# Tuning a minibinder against a DjlA co-chaperone domain

The starting design is a helical, 75-residue minibinder that lays its third and fourth helices across a largely hydrophobic surface. Its target is a co-chaperone DjlA N-terminal domain-containing protein from a Gammaproteobacteria bacterium. All structures and binding effects described here are predicted, not measured.

Target sequence: MFESLTHWFESLGKESKLFNDPEDEVLHGALASVLYHIISADKHVIEKEKHKFSSILKQEFDLDDDQVDHLYLAAKSSTSDPHSDLETVNQHLKKNPQLRMNFMKKLNQLIDLDGVQDSELDIFYEALNLVFPDLKR

Starting binder: MTSRERIVNKLRELLGDLFSEEEIEEIAEKIDKMSNGEAINFAFAIADKYKEENLNYEDKERVFYGLVAAKLGLQ

Co-folded model of the target and the binder:
């Protein structure tokens, strides 16, 4: 078993924002939708996943608890296609391309909380290829 | 073809200019034995170590992508 990343990686996550436009409500909804699809992939959301969902959105967009609760409920009730929401997120992420690895790391942190499920991996792999299209072969 | 052989082929295709054949065989053997989650964590760790040793951020992304794609994208 490989050791987890050092304390330095945890600190880097706190210091870097992925997006330049933290007030864009379309981006808020799209990211919330992507994160919700990951944590709900096995149809059972646990508290650690919900907490991490909230933490990511608060950190990226400086949202309060009420705003995050609204995004969670909107994502839960949404019928939007996860691919479309990933495309929306990626359009904003392209403005900071050197942070693409940090985005994948945040997604992995959600996936890894309760053991990796195949359905979570489908979304992760889809994101990988969308975010790094020039590396896809 | 075995899963390890498929992983080797994909790693060679994506990362053959960055790693020796011996390194590719070793990485493939390791990630083949890992769960998917373990392999993703390993890919982050190897990419970070590669960048630290080579000071090249673009190759960091190639290493990460290549390891994950080889493990998860075998179909």
């Amino acid at each position: 078993m490989f050791e987890s990343l050092t304390h330095w990686f945890e600190s880097l996550g706190k210091e870097s924002k992925l997006f330049n436009d933290p007030e864009d409500e379309v981006l808020h909804g799209a990211l919330a939708s992507v994160l919700y699809h990951i944590i709900s992939a096995d149809k059972h959301v646990i508290e650690k996943e919900k907490h991490k969902f909230s933490s990511i959105l608060k950190q990226e967009f400086d949202l309060d608890d009420d705003q995050v609760d609204h995004l969670y409920l909107a994502a839960k009730s949404s019928t939007s296609d996860p691919h479309s929401d990933l495309e929306t997120v990626n359009q904003h992420l392209k403005k900071n391309p050197q942070l693409r690895m940090n985005f994948m790391k945040k997604l992995n942190q959600l996936i890894d909380l309760d053991g990796v499920q195949d359905s979570e991996l489908d979304i992760f792999y889809e994101a990988l290829n969308l975010v790094f299209p020039d590396l896809k072969r | 073809m075995t899963s390890r052989e498929r992983i080797v082929n994909k790693l060679r295709e994506l990362l053959g200019d960055l790693f020796s054949e011996e390194e590719i065989e070793e990485i493939a053997e390791k990630i083949d034995k890992m769960s998917n989650g373990e392999a993703i964590n390993f890919a982050f760790a190897i990419a970070d170590k590669y960048k630290e040793e080579n000071l090249n951020y673009e190759d960091k992304e190639r290493v990460f992508y290549g390891l994950v794609a080889a493990k998860l994208g075998l179909q």

On the binder's helix 3, Phe44 rests against target Met101, Met104, Lys105 and Asn108. On helix 4, Phe64 covers target Met101, Met104, Leu128 and Phe132, Tyr65 hydrogen-bonds to target Asn129, and Glu61 forms a salt bridge with target Arg100.

Every substitution is in the binder. Each variant is built on and compared with the current lead, initially the starting design.

## 1. What do phenylalanine 44 to tyrosine and aspartate 48 to methionine do?

Result: Predicted affinity is about the same, so the starting design stays. Tyr44 keeps target Met101 and Lys105 but trades Met104 and Asn108 for Asn102. Binder position 48 moves from target Phe9 to Trp8 and Met101. The binder shifts, apparently exchanging contacts for others of similar worth.

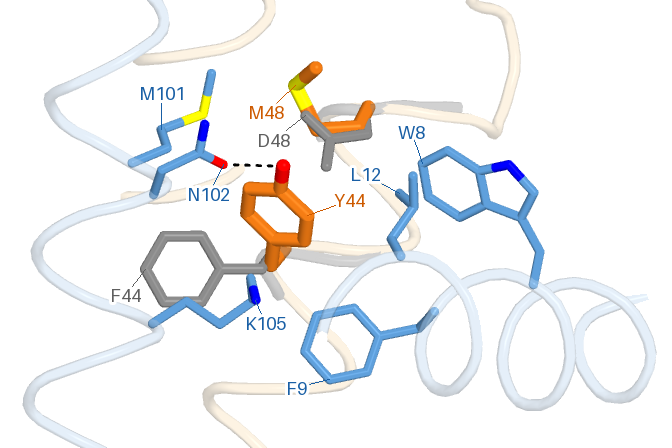
Tyr44 and Met48 near target Trp8, Met101 and Lys105, with old side chains overlaid in gray, new ones orange and target residues blue. The close-ups each come from a single predicted structure, whose polar contacts are dashed; the text follows the consensus of the predictions, so the two can differ.

## 2. What about leucine 14 to alanine with alanine 69 to tyrosine?

Result: Predicted affinity is much higher, and this becomes the current lead. On helix 4, Ala69 only grazed target Tyr125, whereas Tyr69 lies against target Arg137. Position 14, on helix 1, stays marginal. The pose shifts, bringing binder Tyr57 and Lys60 onto target Trp8, and binder Tyr65 hydrogen-bonds to the target's Arg137 backbone. Aromatic rings pair well with arginine, but either substitution could drive the gain.

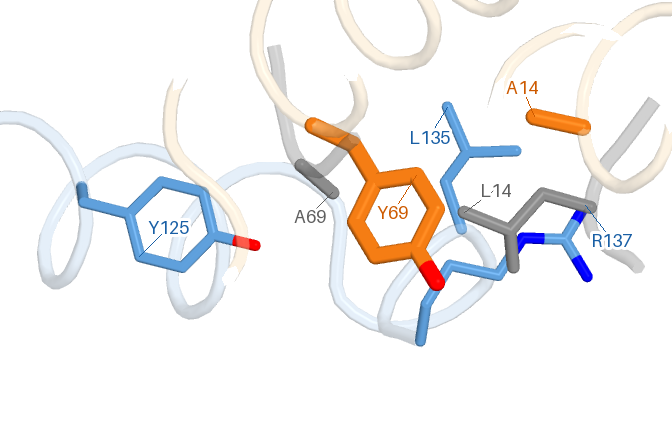
Tyr69 and Ala14 with target Tyr125, Leu135 and Arg137.

## 3. How do phenylalanine 19 to leucine, glutamate 52 to tyrosine and glutamate 61 to methionine fare?

Result: This is a far poorer predicted binder, with no reliable placement on the target. Loop residue Phe19 had no stable contact, and Glu52 only brushed target Ser4. Methionine cannot keep Glu61's salt bridge to target Arg100, although that need not be the cause.

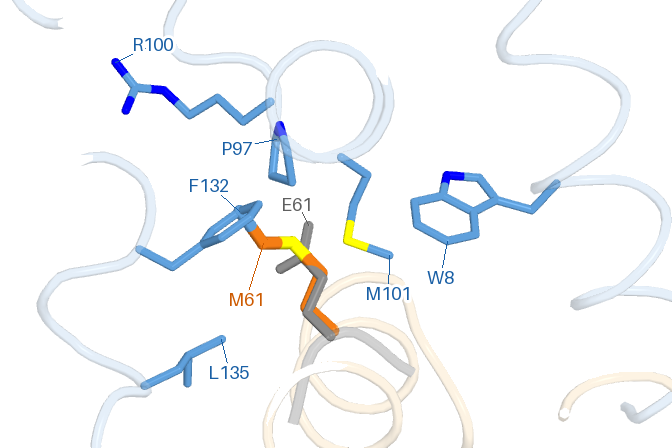
The Met61 substitution near target Arg100, Met101 and Phe132.

## 4. What if tyrosine 57, lysine 60 and tyrosine 65 all change to phenylalanine?

Result: The predicted effect is strongly negative, and the complex becomes uncertain. Binder Tyr57 and Lys60 leaned on target Trp8, while Tyr65 hydrogen-bonded to target Asn129 and the backbone of Leu135 and Arg137. Phenylalanine retains tyrosine's ring without its hydroxyl, so lost hydrogen bonding plausibly contributes.

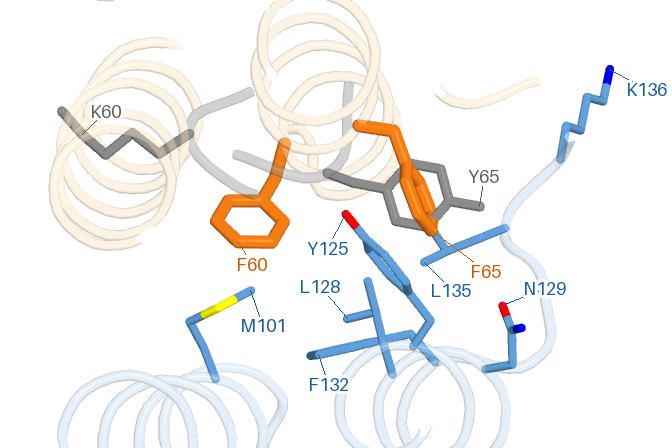
Phe65 and Phe60 with target Met101, Asn129 and Leu135.

## 5. What follows from glutamate 53 to glutamine and phenylalanine 64 to aspartate?

Result: Predicted affinity is much lower, and no dependable pose emerges. Glu53 had no lasting target contact, but Phe64 sat among target Met101, Met104 and Leu128. Putting a short, charged side chain into that oily patch is the likelier problem.

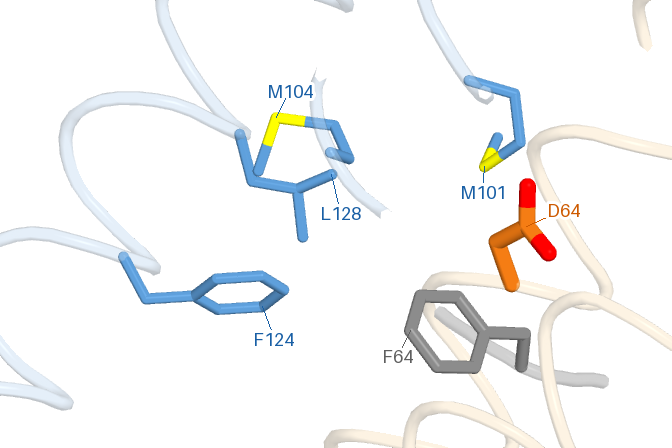
The Asp64 substitution with target Met101, Met104 and Leu128.

## 6. How does glutamate 52 to leucine combine with glutamate 61 to glutamine?

Result: The pair is expected to reduce affinity sharply. Leu52 finds no steady partner. Gln61 touches target Pro97 and Phe132 but lacks the Arg100 salt bridge. As the binder moves, its Tyr57 and Lys60 leave target Trp8 and its Val68 leaves target Tyr125, so the cost may be spread across the interface.

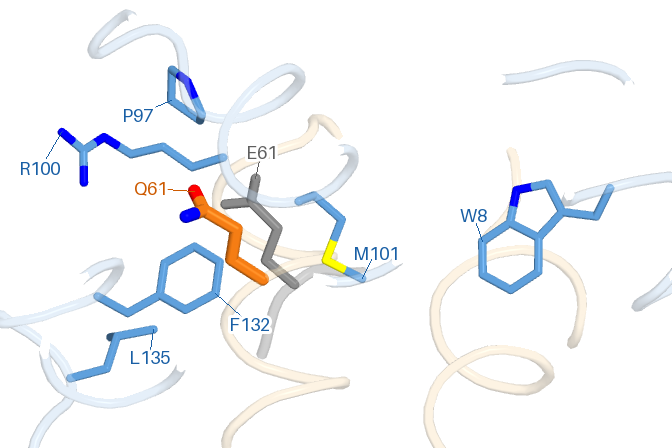
The Gln61 substitution beside target Pro97, Arg100 and Phe132.

## 7. What comes of lysine 49 to glutamine, phenylalanine 64 to glutamine and tyrosine 69 to serine?

Result: The variant is a much poorer predicted binder and cannot be placed confidently. Lys49 only skimmed target Leu5. The other substitutions remove rings from the target's Met101/Met104/Leu128 patch and from its Arg137. Even an uncharged polar residue may suit position 64 badly, though its effect is not isolated.

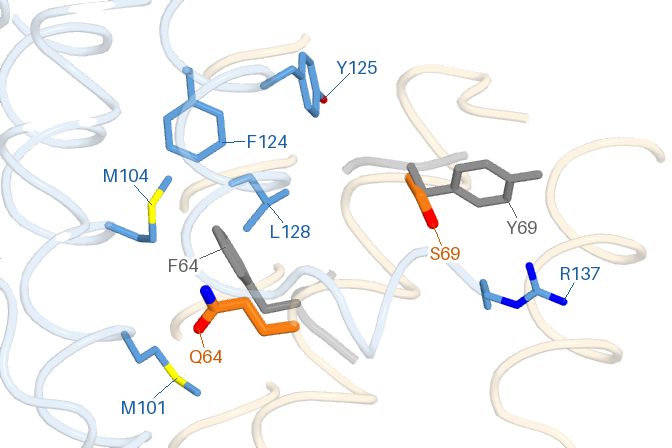
Gln64 and Ser69 with target Met104, Leu128 and Arg137.

## 8. What about phenylalanine 19 to tyrosine, glutamate 52 to proline and valine 68 to isoleucine?

Result: Predicted affinity is essentially unchanged, and the current lead stands. Neither Tyr19 nor Pro52 engages the target consistently. The larger Ile68 keeps target Tyr125 and Leu128 and also reaches Phe124, yet this extra hydrophobic contact brings no evident net benefit.

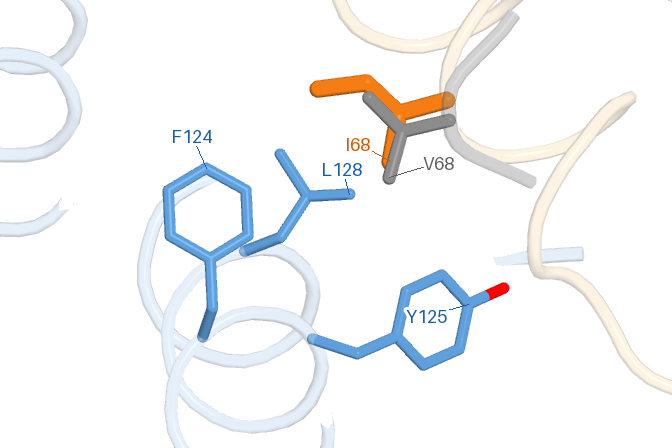
The Ile68 substitution against target Phe124, Tyr125 and Leu128.

## 9. How do phenylalanine 19 to histidine, phenylalanine 44 to tyrosine and phenylalanine 64 to glutamine fare?

Result: The predicted effect is large and negative, leaving the binding mode unresolved. Phe19 lay outside the interface, while Phe44 and Phe64 shared target Met101 and Met104. Tyr44 was tolerated in variant 1, so suspicion falls mainly on Gln64.

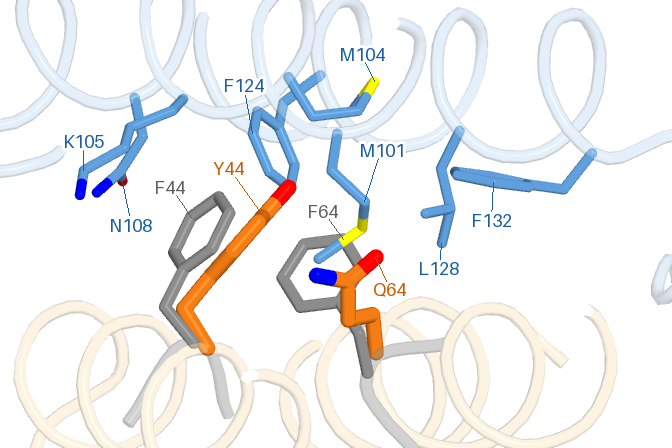
Tyr44 and Gln64 overlaid on the earlier pose, near target Met101, Met104 and Leu128.

## 10. What do aspartate 48 to valine, glutamate 52 to histidine and tyrosine 65 to glutamine do?

Result: They are expected to reduce affinity greatly, and the modelled pose is unreliable. Asp48 contacted target Leu5 and Phe9, and Glu52 was peripheral. Glutamine can hydrogen-bond, but probably cannot replace Tyr65's broad ring against target Leu128, Leu135 and Lys136.

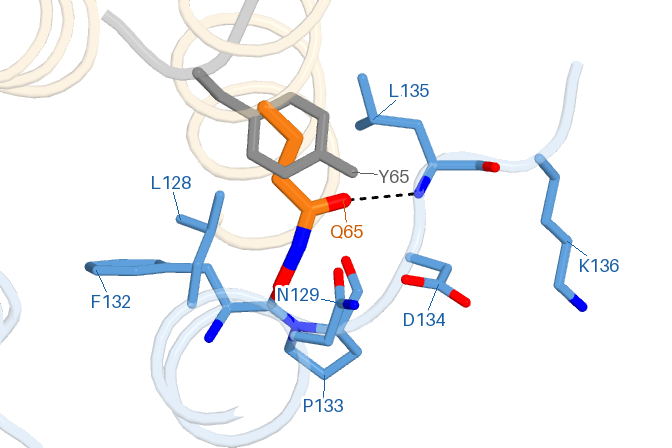
The Gln65 substitution with target Leu128, Asn129 and Leu135.

## 11. What follows from phenylalanine 44 to methionine, glutamate 53 to alanine and glutamate 61 to lysine?

Result: Predicted affinity is far lower, with no convincing bound arrangement. Position 53 had no stable contact to lose. Met44 removes a ring from target Met101 and Met104, and Lys61 puts positive charge where glutamate paired with target Arg100. Either could hurt.

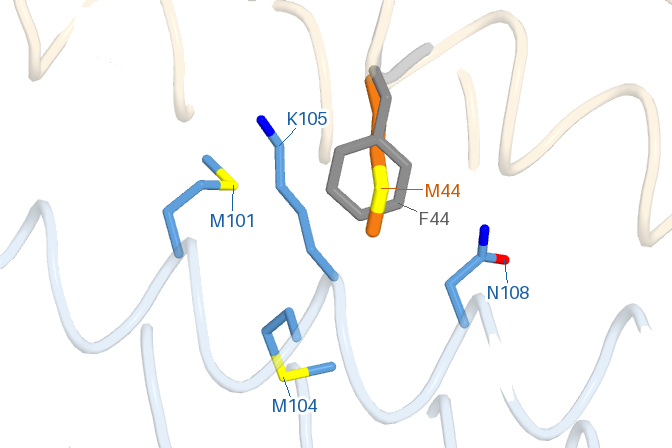
The Met44 substitution with target Met101, Met104, Lys105 and Asn108.

## 12. What if phenylalanine 44 to methionine comes with arginine 62 to glutamate?

Result: This too is a much poorer predicted binder. Met44 retains target Met104 and Lys105 but loses Met101 and Asn108, suggesting that a flexible chain covers this surface less well than a ring. Glu62 hardly reaches target Leu135, where arginine rested. The shifted binder also loses its Tyr57 and Lys60 contacts with target Trp8.

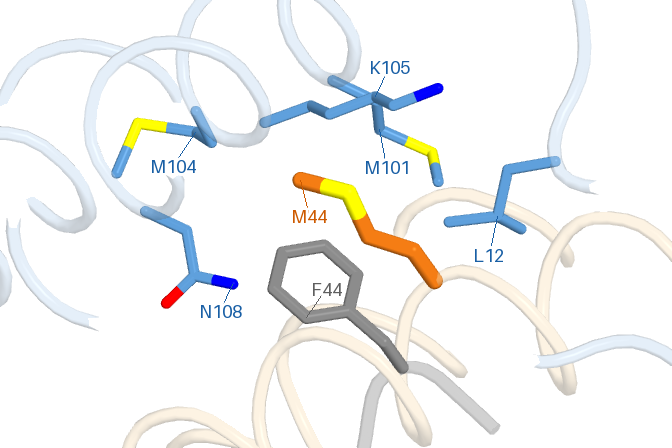
The Met44 substitution near target Leu12, Met104 and Lys105.

## 13. What comes of lysine 49 to arginine, lysine 51 to glutamate and phenylalanine 64 to glutamate?

Result: The predicted effect is strongly negative, and the binder's position is uncertain. Both helix 3 lysines made little or no target contact. Glutamate is longer than the aspartate tried at position 64, but its charge probably suits the hydrophobic patch no better.

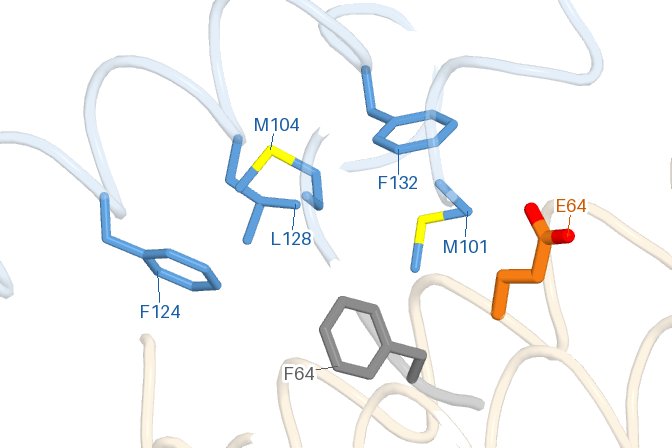
The Glu64 substitution with target Met101, Met104 and Leu128.

## 14. How does glycine 37 to alanine combine with leucine 72 to glutamate?

Result: Predicted affinity is lower. Ala37, on helix 3, makes fuller contact with target Val116. Glu72, on helix 4, keeps target Tyr125 but loses Leu121, a natural partner for leucine. That loss may matter, although the pose shifts and contacts change elsewhere too.

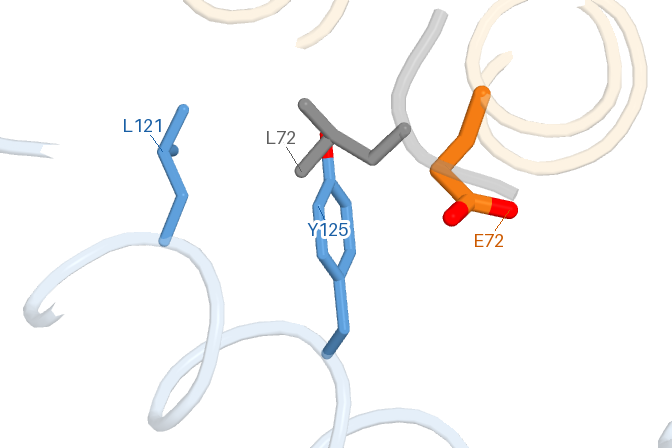
The Glu72 substitution beside target Leu121 and Tyr125.

## 15. What about lysine 49 to arginine, tyrosine 50 to glutamate and leucine 55 to phenylalanine?

Result: The predicted effect is roughly neutral, so variant 2 remains the current lead. Arg49 hydrogen-bonds to the target's Met1 backbone and lies against its Phe2 and Leu5. Binder positions 50 and 55 stay unengaged. The added contacts with the target's N-terminus yield no apparent net gain.

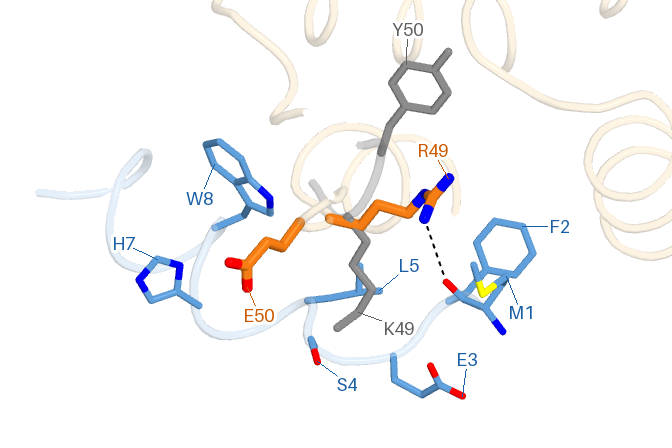
Arg49 and Glu50 with target Met1, Phe2 and Leu5.

## 16. What do methionine 1 to proline, lysine 60 to glutamine and valine 68 to alanine do?

Result: Together they are expected to enhance affinity, and all are carried forward. Pro1 has no stable target contact. Position 60 switches from target Trp8 to Met101, and Ala68 keeps target Leu128 while releasing Tyr125.

The binder resettles, giving up some contacts while its Ser35 and the backbone of Asn36 and Gly37 hydrogen-bond to target Asp114. The start of a helix exposes backbone NH groups that suit a carboxylate. A smaller residue 68 may permit this fit, but the credit cannot be divided.

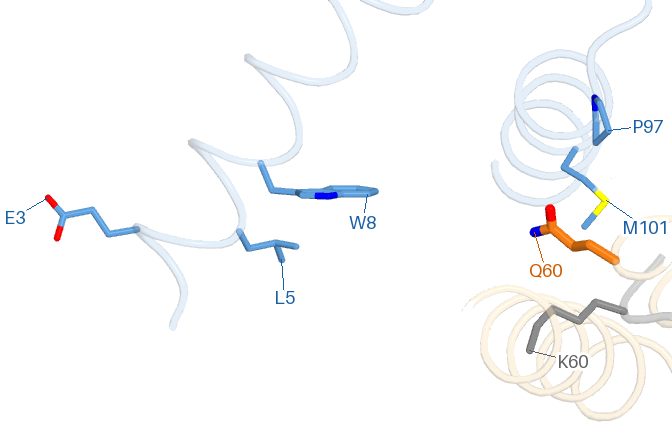
The Gln60 substitution with target Trp8, Pro97 and Met101.

## 17. How do asparagine 56 to serine, glutamate 61 to alanine and tyrosine 69 to alanine fare?

Result: This is a better predicted binder and becomes the current lead. Loop position 56 remains unengaged. Ala61 keeps target Phe132 but gives up Pro97 and the Arg100 salt bridge, while binder Glu58 now meets target Pro97. Ala69 loses target Arg137, as does binder Tyr65. These contacts do not readily explain the gain, but they suggest that both target arginines are dispensable in this pose.

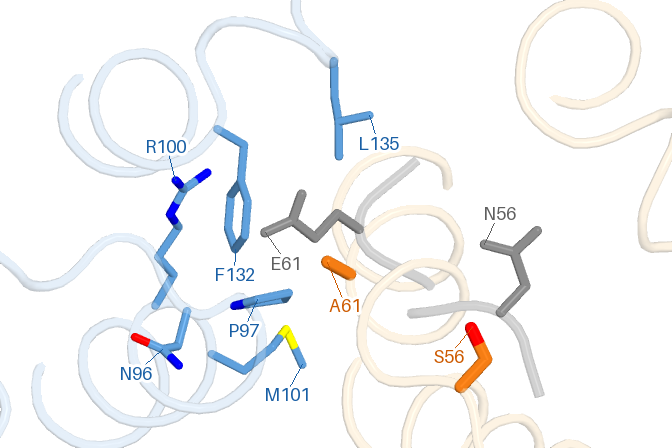
Ala61 and Ser56 with target Pro97, Arg100 and Phe132.

## The final design and what the target wants

Variant 17 is the best overall, with a confidently modelled interface and much higher predicted affinity than the start. Its new residues are Pro1, Ala14, Ser56, Gln60, Ala61 and Ala68, while position 69 has returned to alanine.

Final binder: PTSRERIVNKLREALGDLFSEEEIEEIAEKIDKMSNGEAINFAFAIADKYKEENLSYEDQARVFYGLAAAKLGLQ

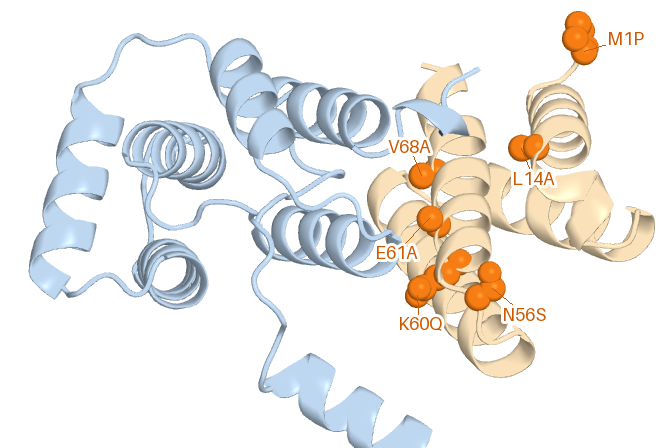
The final complex, with the target pale blue, the binder pale orange and side chains that differ from the start as orange spheres.

The predictions favor an aromatic center on the binder: Phe44 and Phe64 over target Met101 and Met104, and Tyr65 offering a ring to target Leu128 and Leu135 and a hydroxyl to Asn129. Around it, they favor a hydrophobic residue 72 beside target Leu121 and hydrogen-bond donors at binder positions 35 to 37 facing target Asp114. Alanine suffices at binder positions 61, 68 and 69 in the final pose.

They disfavor variants with polar or charged residues at binder position 64, methionine at 44, phenylalanine or glutamine at 65, glutamate at 72, or methionine, glutamine or lysine at 61. Because substitutions always come in groups, these preferences are inferences, and the best supported is to keep Phe64 on the target's hydrophobic patch.